Single-residue edits to a minibinder against HigB

The target is the mRNA interferase HigB from Bacteroidota.

Target sequence: MVIIKQKTLHEYYIKYPEAKIAIAEWASKTESSNWANFMEVKSVFNSVDYVGDNRFVFNIKGNHYRMVAMIFFSVRTVYIRWFGAHSEYEKINVSKI

Starting binder sequence: SARRRRLRRLAQDITYEIMSFFQNVDEETAEAVAMEMAKIMDNTDDYFEAFKKLFKFVYKVAKKLDPKKRRRLRRLLRRLKRRVKRARRQQ

Predicted complex (target, then binder):
């Protein structure tokens, strides 16, 4: 998969230094994958949830952080929408980000 | 069918190479390119018609790039078009 934006990943590394290794592992697995559907995503990230509108929620560093990304399977692209701590995730509207 | 699976893999390879170009060269444009290409692929049942629409769209985007990036993208698109022409002859 192609991840956009790489700049956004770098910004998250700075903001959440304790999550950097886990985010990098997520990015590496994602870039080395060629997902055709949700079941293939789940085969790599078992705890991934689909929340509608092409949006997928990943657990990062156990349950400490959430990654929200749009996945365009037909063009092999993952678009990062949001990343933050679990407590921050509980305050957002996933459909609006 | 084996033919439909082959064309699906070709479409995945084409779109991956185009998105990899924009990720590396013009990431600010990459979101708009991904969304439009996904619309084309999701709304066009015939793979060869979808490829025609993809190339037409990406050539239009290429016109807006600086000369070095435009030249690199046009070279990539020529290579990808040759792959599509080969696949069409194998029908």
């Amino acid at each position: 998969m192609v991840i956009i934006k790489q700049k956004t990943l770098h910004e998250y590394y700075i903001k959440y230094p304790e999550a950097k290794i886990a985010i990098a592992e997520w990015a590496s697995k994602t870039e080395s994958s060629n997902w055709a559907n949700f079941m293939e995503v789940k085969s790599v990230f078992n705890s991934v949830d689909y929340v509608g509108d092409n949006r997928f929620v990943f657990n990062i560093k156990g349950n400490h952080y959430r990654m929200v990304a749009m996945i365009f399977f037909s063009v092999r692209t993952v678009y990062i929408r949001w990343f933050g701590a679990h407590s921050e995730y509980e305050k957002i509207n996933v459909s609006k980000i | 069918s084996a033919r439909r699976r082959r064309l699906r893999r070709l479409a995945q390879d084409i779109t991956y190479e185009i998105m990899s170009f924009f990720q590396n060269v013009d990431e600010e444009t990459a979101e708009a390119v991904a969304m439009e290409m996904a619309k084309i692929m999701d709304n066009t049942d015939d793979y060869f018609e979808a490829f025609k629409k993809l190339f037409k769209f990406v050539y239009k985007v290429a016109k807006k790039l600086d000369p070095k990036k435009r030249r690199r993208l046009r070279r990539l698109l020529r290579r990808l078009k040759r792959r599509v022409k080969r696949a069409r002859r194998q029908q």

All structures and binding outcomes here are computational predictions, and none has been measured.

The first trial makes the edit M41->S in helix 2 of the binder, where the methionine only grazes target S74 and V75. Predicted binding after the edit is much weaker, and the starting design remains the current lead. The serine keeps only a marginal contact with target S74. Farther away, binder Y16 loses its contact with target R76, and binder E27 loses its contact with target Q6 and its hydrogen bond to the K7 backbone. These distant losses suggest that the methionine helps seat the binder despite touching little of the target.

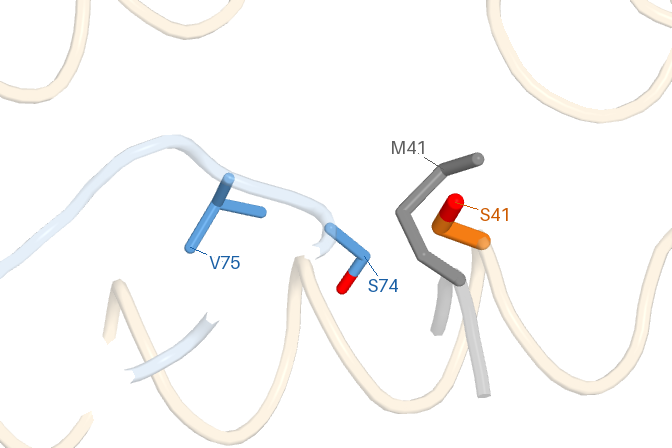
Binder M41->S beside target S74 and V75, with the old side chain in gray, the new one in orange and target residues in blue. These views use one predicted model apiece and draw its polar contacts as dashes; the description keeps to bonds found in a majority of the models.

The next edit is E31->N in helix 2. Binder E31 lies against target Y79, hydrogen-bonds to it and forms a salt bridge with target R81. The edit likely makes the design a much looser binder than the current lead. The variant has no reliable modelled placement, so its contacts cannot be read. Asparagine is shorter and uncharged, and the site may need the reach and negative charge of glutamate.

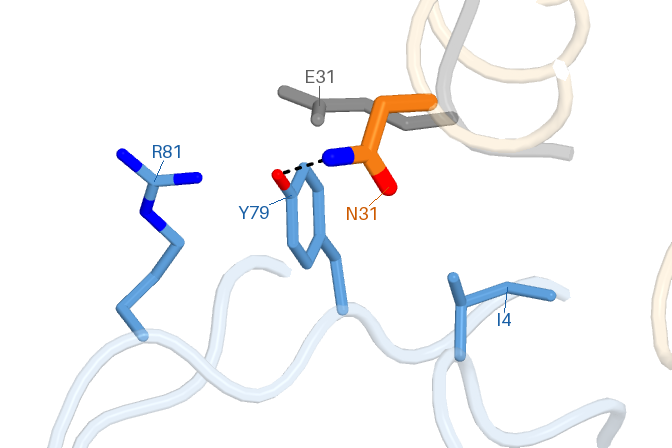
Binder E31->N with target I4, Y79 and R81.

In helix 1, M19->L replaces a methionine that rests on target V2. The variant is predicted to bind far less tightly than the current lead. The leucine contacts target I4 instead, and the binder sits differently on the target. Both side chains are hydrophobic, so shape is the likely cause: branched leucine may not fit where the flexible, unbranched methionine does.

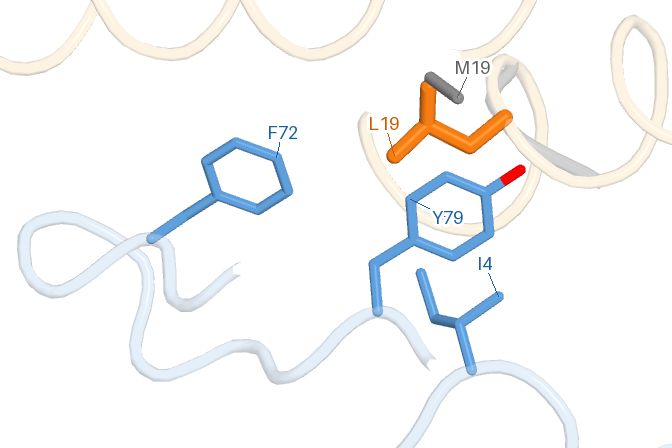
Binder M19->L with target I4, F72 and Y79, the old binder superimposed on the new pose.

The edit E27->Q alters a helix 2 glutamate that lies against target K5 and Q6 and hydrogen-bonds to the backbone of target Q6 and K7. Predicted affinity is diminished relative to the current lead. The glutamine only brushes these three residues. Binder Q23 also loses its hydrogen bond to the target I3 backbone and its contact with Q6, and the salt bridge from binder E28 to target K5 disappears. Since glutamine is about the same size as glutamate, the charged carboxylate, a good acceptor for backbone NH groups, probably anchors this region.

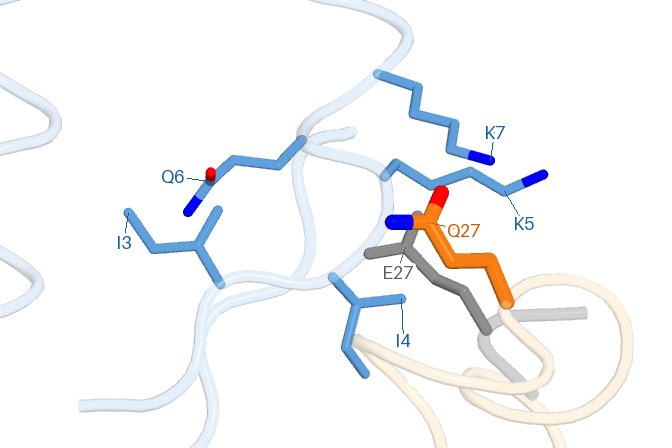
Binder E27->Q beside the target segment from I3 to K7.

Binder Q23, in helix 1, contacts target V2, I4 and Q6 and hydrogen-bonds to the backbone of target I3. If Q23->W is introduced, the expected result is a large impairment of binding. The tryptophan makes only a glancing contact with target K5, while binder Y16 loses target R76 and binder E27 loses its hold on target Q6. The bulky ring probably cannot reproduce the close fit and backbone hydrogen bond of the glutamine amide.

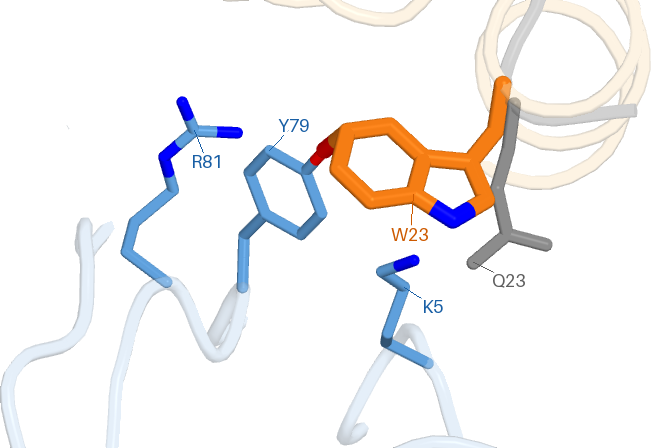
Binder Q23->W with target K5, Y79 and R81, the old binder superimposed on the new pose.

The following trial makes D42->L in helix 2, replacing an aspartate that hydrogen-bonds to target S74. Relative to the current lead, the edit is likely very detrimental to binding. The leucine makes no consistent contact with the target. Its side chain cannot form hydrogen bonds, so the edit appears to remove a polar anchor on this target loop without adding any packing in return.

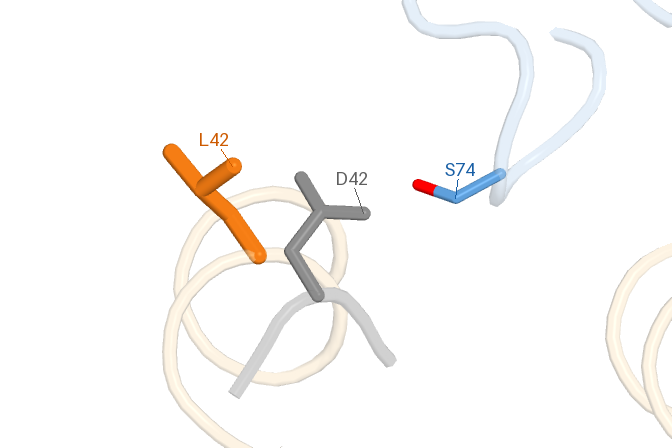
Binder D42->L with target S74.

The edit Q23->L returns to the binder glutamine that touches target V2, I4 and Q6 and bonds to the I3 backbone. Computed binding after this edit is much weaker than for the current lead. No dependable bound arrangement emerges for the variant. Leucine and tryptophan differ greatly in size but fare similarly, which points to loss of the amide and its hydrogen bond as a shared cause.

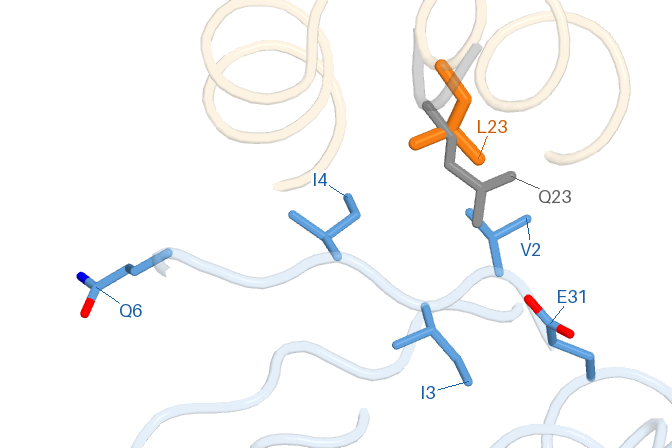
Binder Q23->L with the target's V2, I3, I4, Q6 and E31.

In helix 1, T15->S removes a methyl group from a threonine that sits against target V75. The edit likely makes the design a tighter binder, and the variant becomes the current lead. The serine still sits against target V75, so the contacts do not explain the gain. One possibility is that a small residue without threonine's branching is more easily accommodated in this helix.

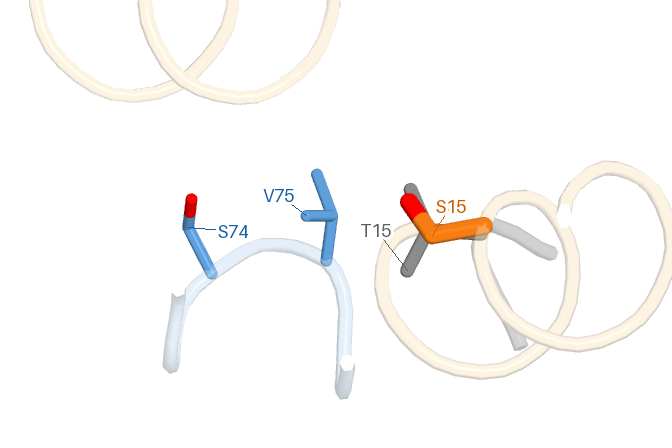
Binder T15->S with target S74 and V75.

On the design carrying S15, E27->N replaces the glutamate that contacts target K5 and Q6 and bonds to the Q6 and K7 backbone. The modelled complex is far less tight than that of the current lead. The asparagine lies against target K5 and Y79 and makes neither backbone bond. The backbone of binder V25 gains a hydrogen bond to target K5, but binder Q23 loses target I4 and Q6, and binder E28 loses its salt bridge to target K5. Together with E27->Q, this suggests that position 27 needs its charge, and perhaps its length as well.

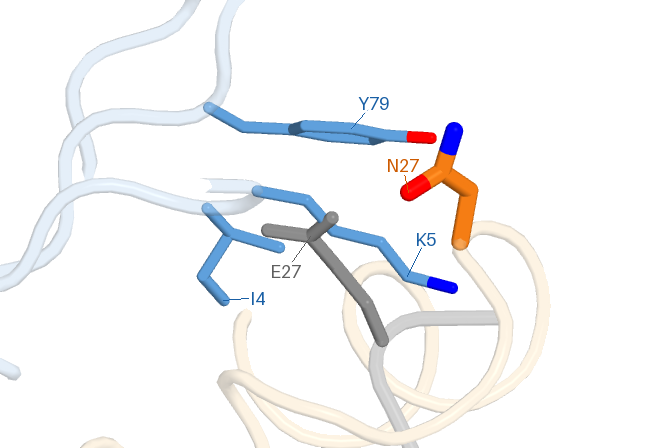
Binder E27->N with target I4, K5 and Y79, the old binder superimposed on the new pose.

The edit Q12->S shortens a helix 1 glutamine that leans on target R76. Predicted affinity improves over the current lead, and S12 is carried forward with S15. The serine hydrogen-bonds to both target N34 and R76. Its hydroxyl appears well placed between these polar side chains, turning a simple packing contact into directional bonds with a less flexible residue.

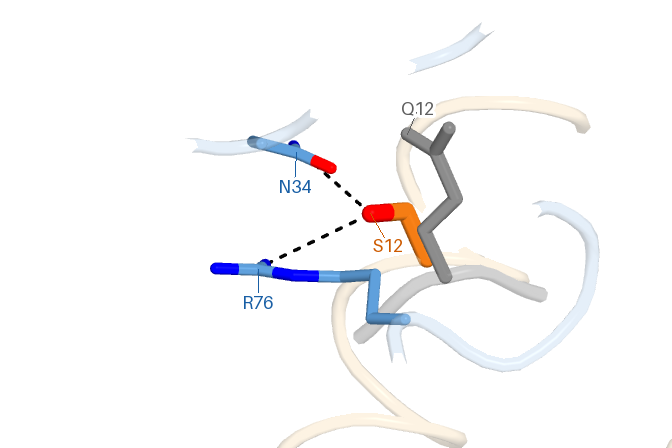
Binder Q12->S with target N34 and R76.

Binder L73 lies in helix 4 and has no persistent contact with the target. If L73->F is introduced, binding is expected to stay about the same, and the current lead is kept. The phenylalanine does not engage the target either. Exchanging one hydrophobic residue for another away from the interface probably leaves the binding surface much as it is.

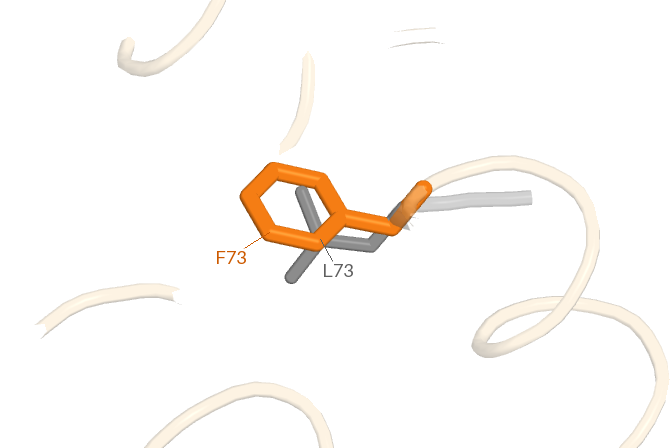
Binder L73->F, with no target residue near enough to be drawn.

The edit A38->W enlarges a helix 2 alanine that contacts target F72 and V75. It is likely about neutral for binding relative to the current lead and is not carried forward. The tryptophan contacts the same two target residues. There seems to be room for a large ring here, but the added hydrophobic surface brings no evident benefit.

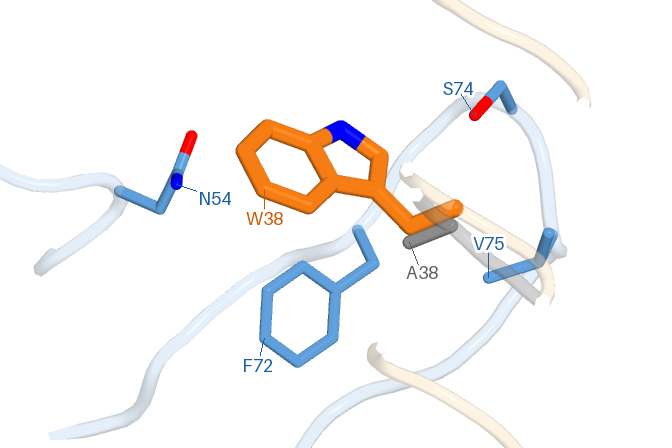
Binder A38->W with target N54, F72, S74 and V75.

The edit D42->L is then tried on the design carrying S12 and S15, again replacing the aspartate that hydrogen-bonds to target S74. Predicted binding after the edit is much weaker than for the current lead. As before, the leucine finds no lasting partner on the target. The same result in two backgrounds supports the inference that this hydrogen bond matters.

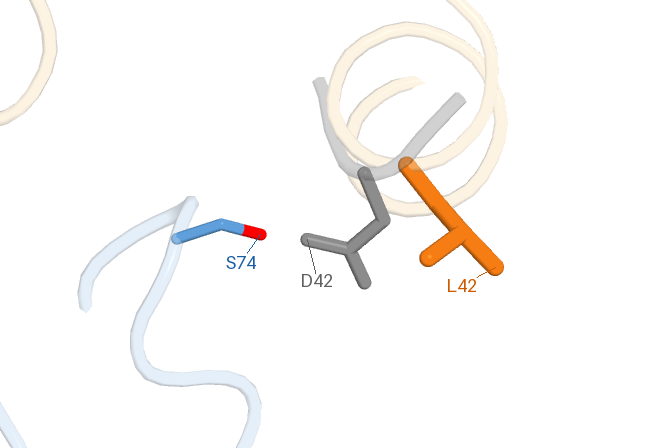
Binder D42->L in the design carrying S12 and S15, with target S74.

In helix 2, A34->V adds two methyl groups to an alanine that touches target T77. The edit likely yields a tighter binder, and V34 joins S12 and S15 in the current lead. The valine reaches target I4 and F72 as well as T77. Binder M35 gains a contact with target M70, and binder D13 regains the salt bridge with target R76 seen in the starting design. Valine probably fills a hydrophobic space on the target's strands that alanine leaves partly empty.

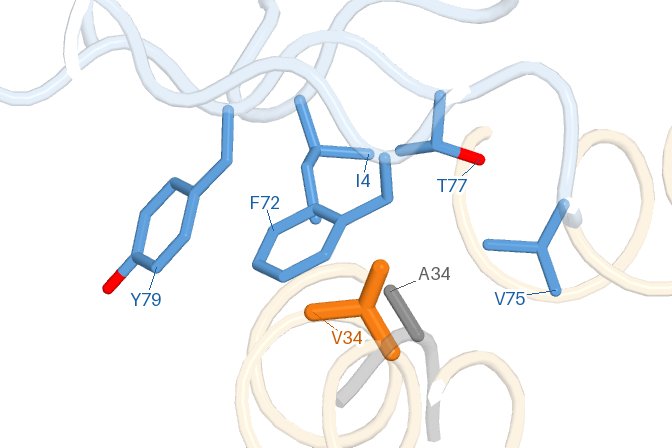
Binder A34->V with target I4, F72, V75, T77 and Y79.

The edit Y16->K replaces a helix 1 tyrosine that lies against target V2 and R76. The variant is predicted to bind less tightly than the current lead. The lysine touches the same two residues, but target R76 loses its hydrogen bond from binder S12 and its salt bridge with binder D13. Binder Q23 also loses target I4, although binder E31 gains a salt bridge with target R81. A positive charge beside the arginine plausibly repels it and disturbs the polar network around it.

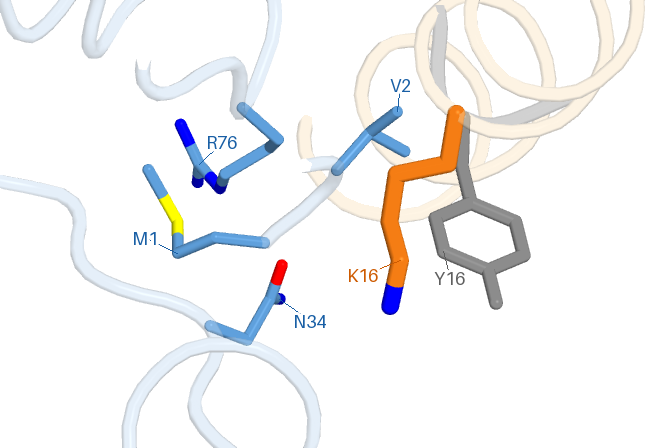
Binder Y16->K with target M1, V2, N34 and R76.

The edit A38->S adds a hydroxyl to the binder alanine that contacts target F72 and V75. Predicted affinity is roughly retained, and the current lead is unchanged. The serine keeps only the F72 contact, and binder E31 exchanges its contact and salt bridge with target K5 for a salt bridge with target R81. With alanine, serine and tryptophan all faring alike, position 38 appears tolerant of both size and polarity.

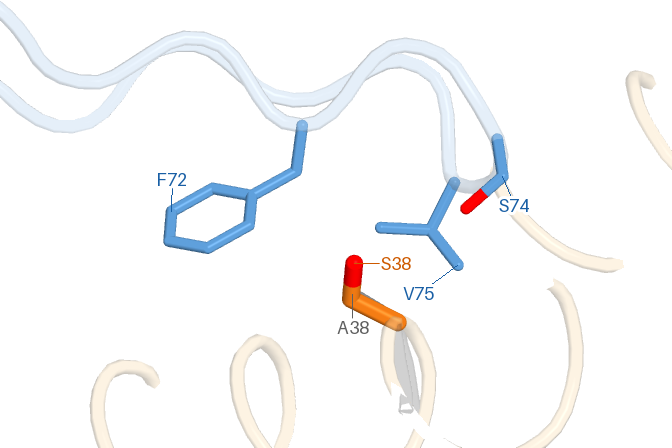
Binder A38->S with target F72, S74 and V75.

The best design overall carries Q12->S, T15->S and A34->V. It is predicted to bind far better than the starting design, and its interface is modelled with confidence.

Final binder sequence: SARRRRLRRLASDISYEIMSFFQNVDEETAEAVVMEMAKIMDNTDDYFEAFKKLFKFVYKVAKKLDPKKRRRLRRLLRRLKRRVKRARRQQ

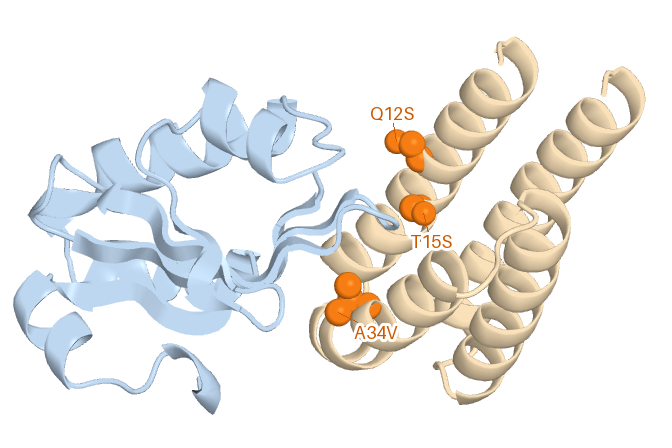
The final complex, with the target in pale blue, the binder in pale orange and the side chains that differ from the start as orange spheres.

The predictions favor a binder whose first two helices cover the hydrophobic patch formed by target V2, I4, F72 and V75, with polar anchors around it. Over the patch, they favor valine over alanine at binder position 34, serine over threonine at 15, and keeping methionine at 19 and 41. Near the target's N-terminus, they favor binder Q23 and E27, whose amide and carboxylate bond to the target backbone. Acidic side chains are also preferred at binder position 31, facing target Y79 and K5 or R81, and at 42, facing target S74. Around target R76, the favored arrangement is a small hydroxyl at binder position 12 and tyrosine at 16, alongside binder D13, which no trial alters.

The predictions disfavor neutral amides in place of binder E27 or E31, hydrophobic replacements for binder Q23 or D42, and a positive charge beside target R76. They also disfavor leucine at binder position 19 and serine at 41. Binder positions 38 and 73 tolerate the edits tried, with no clear predicted gain.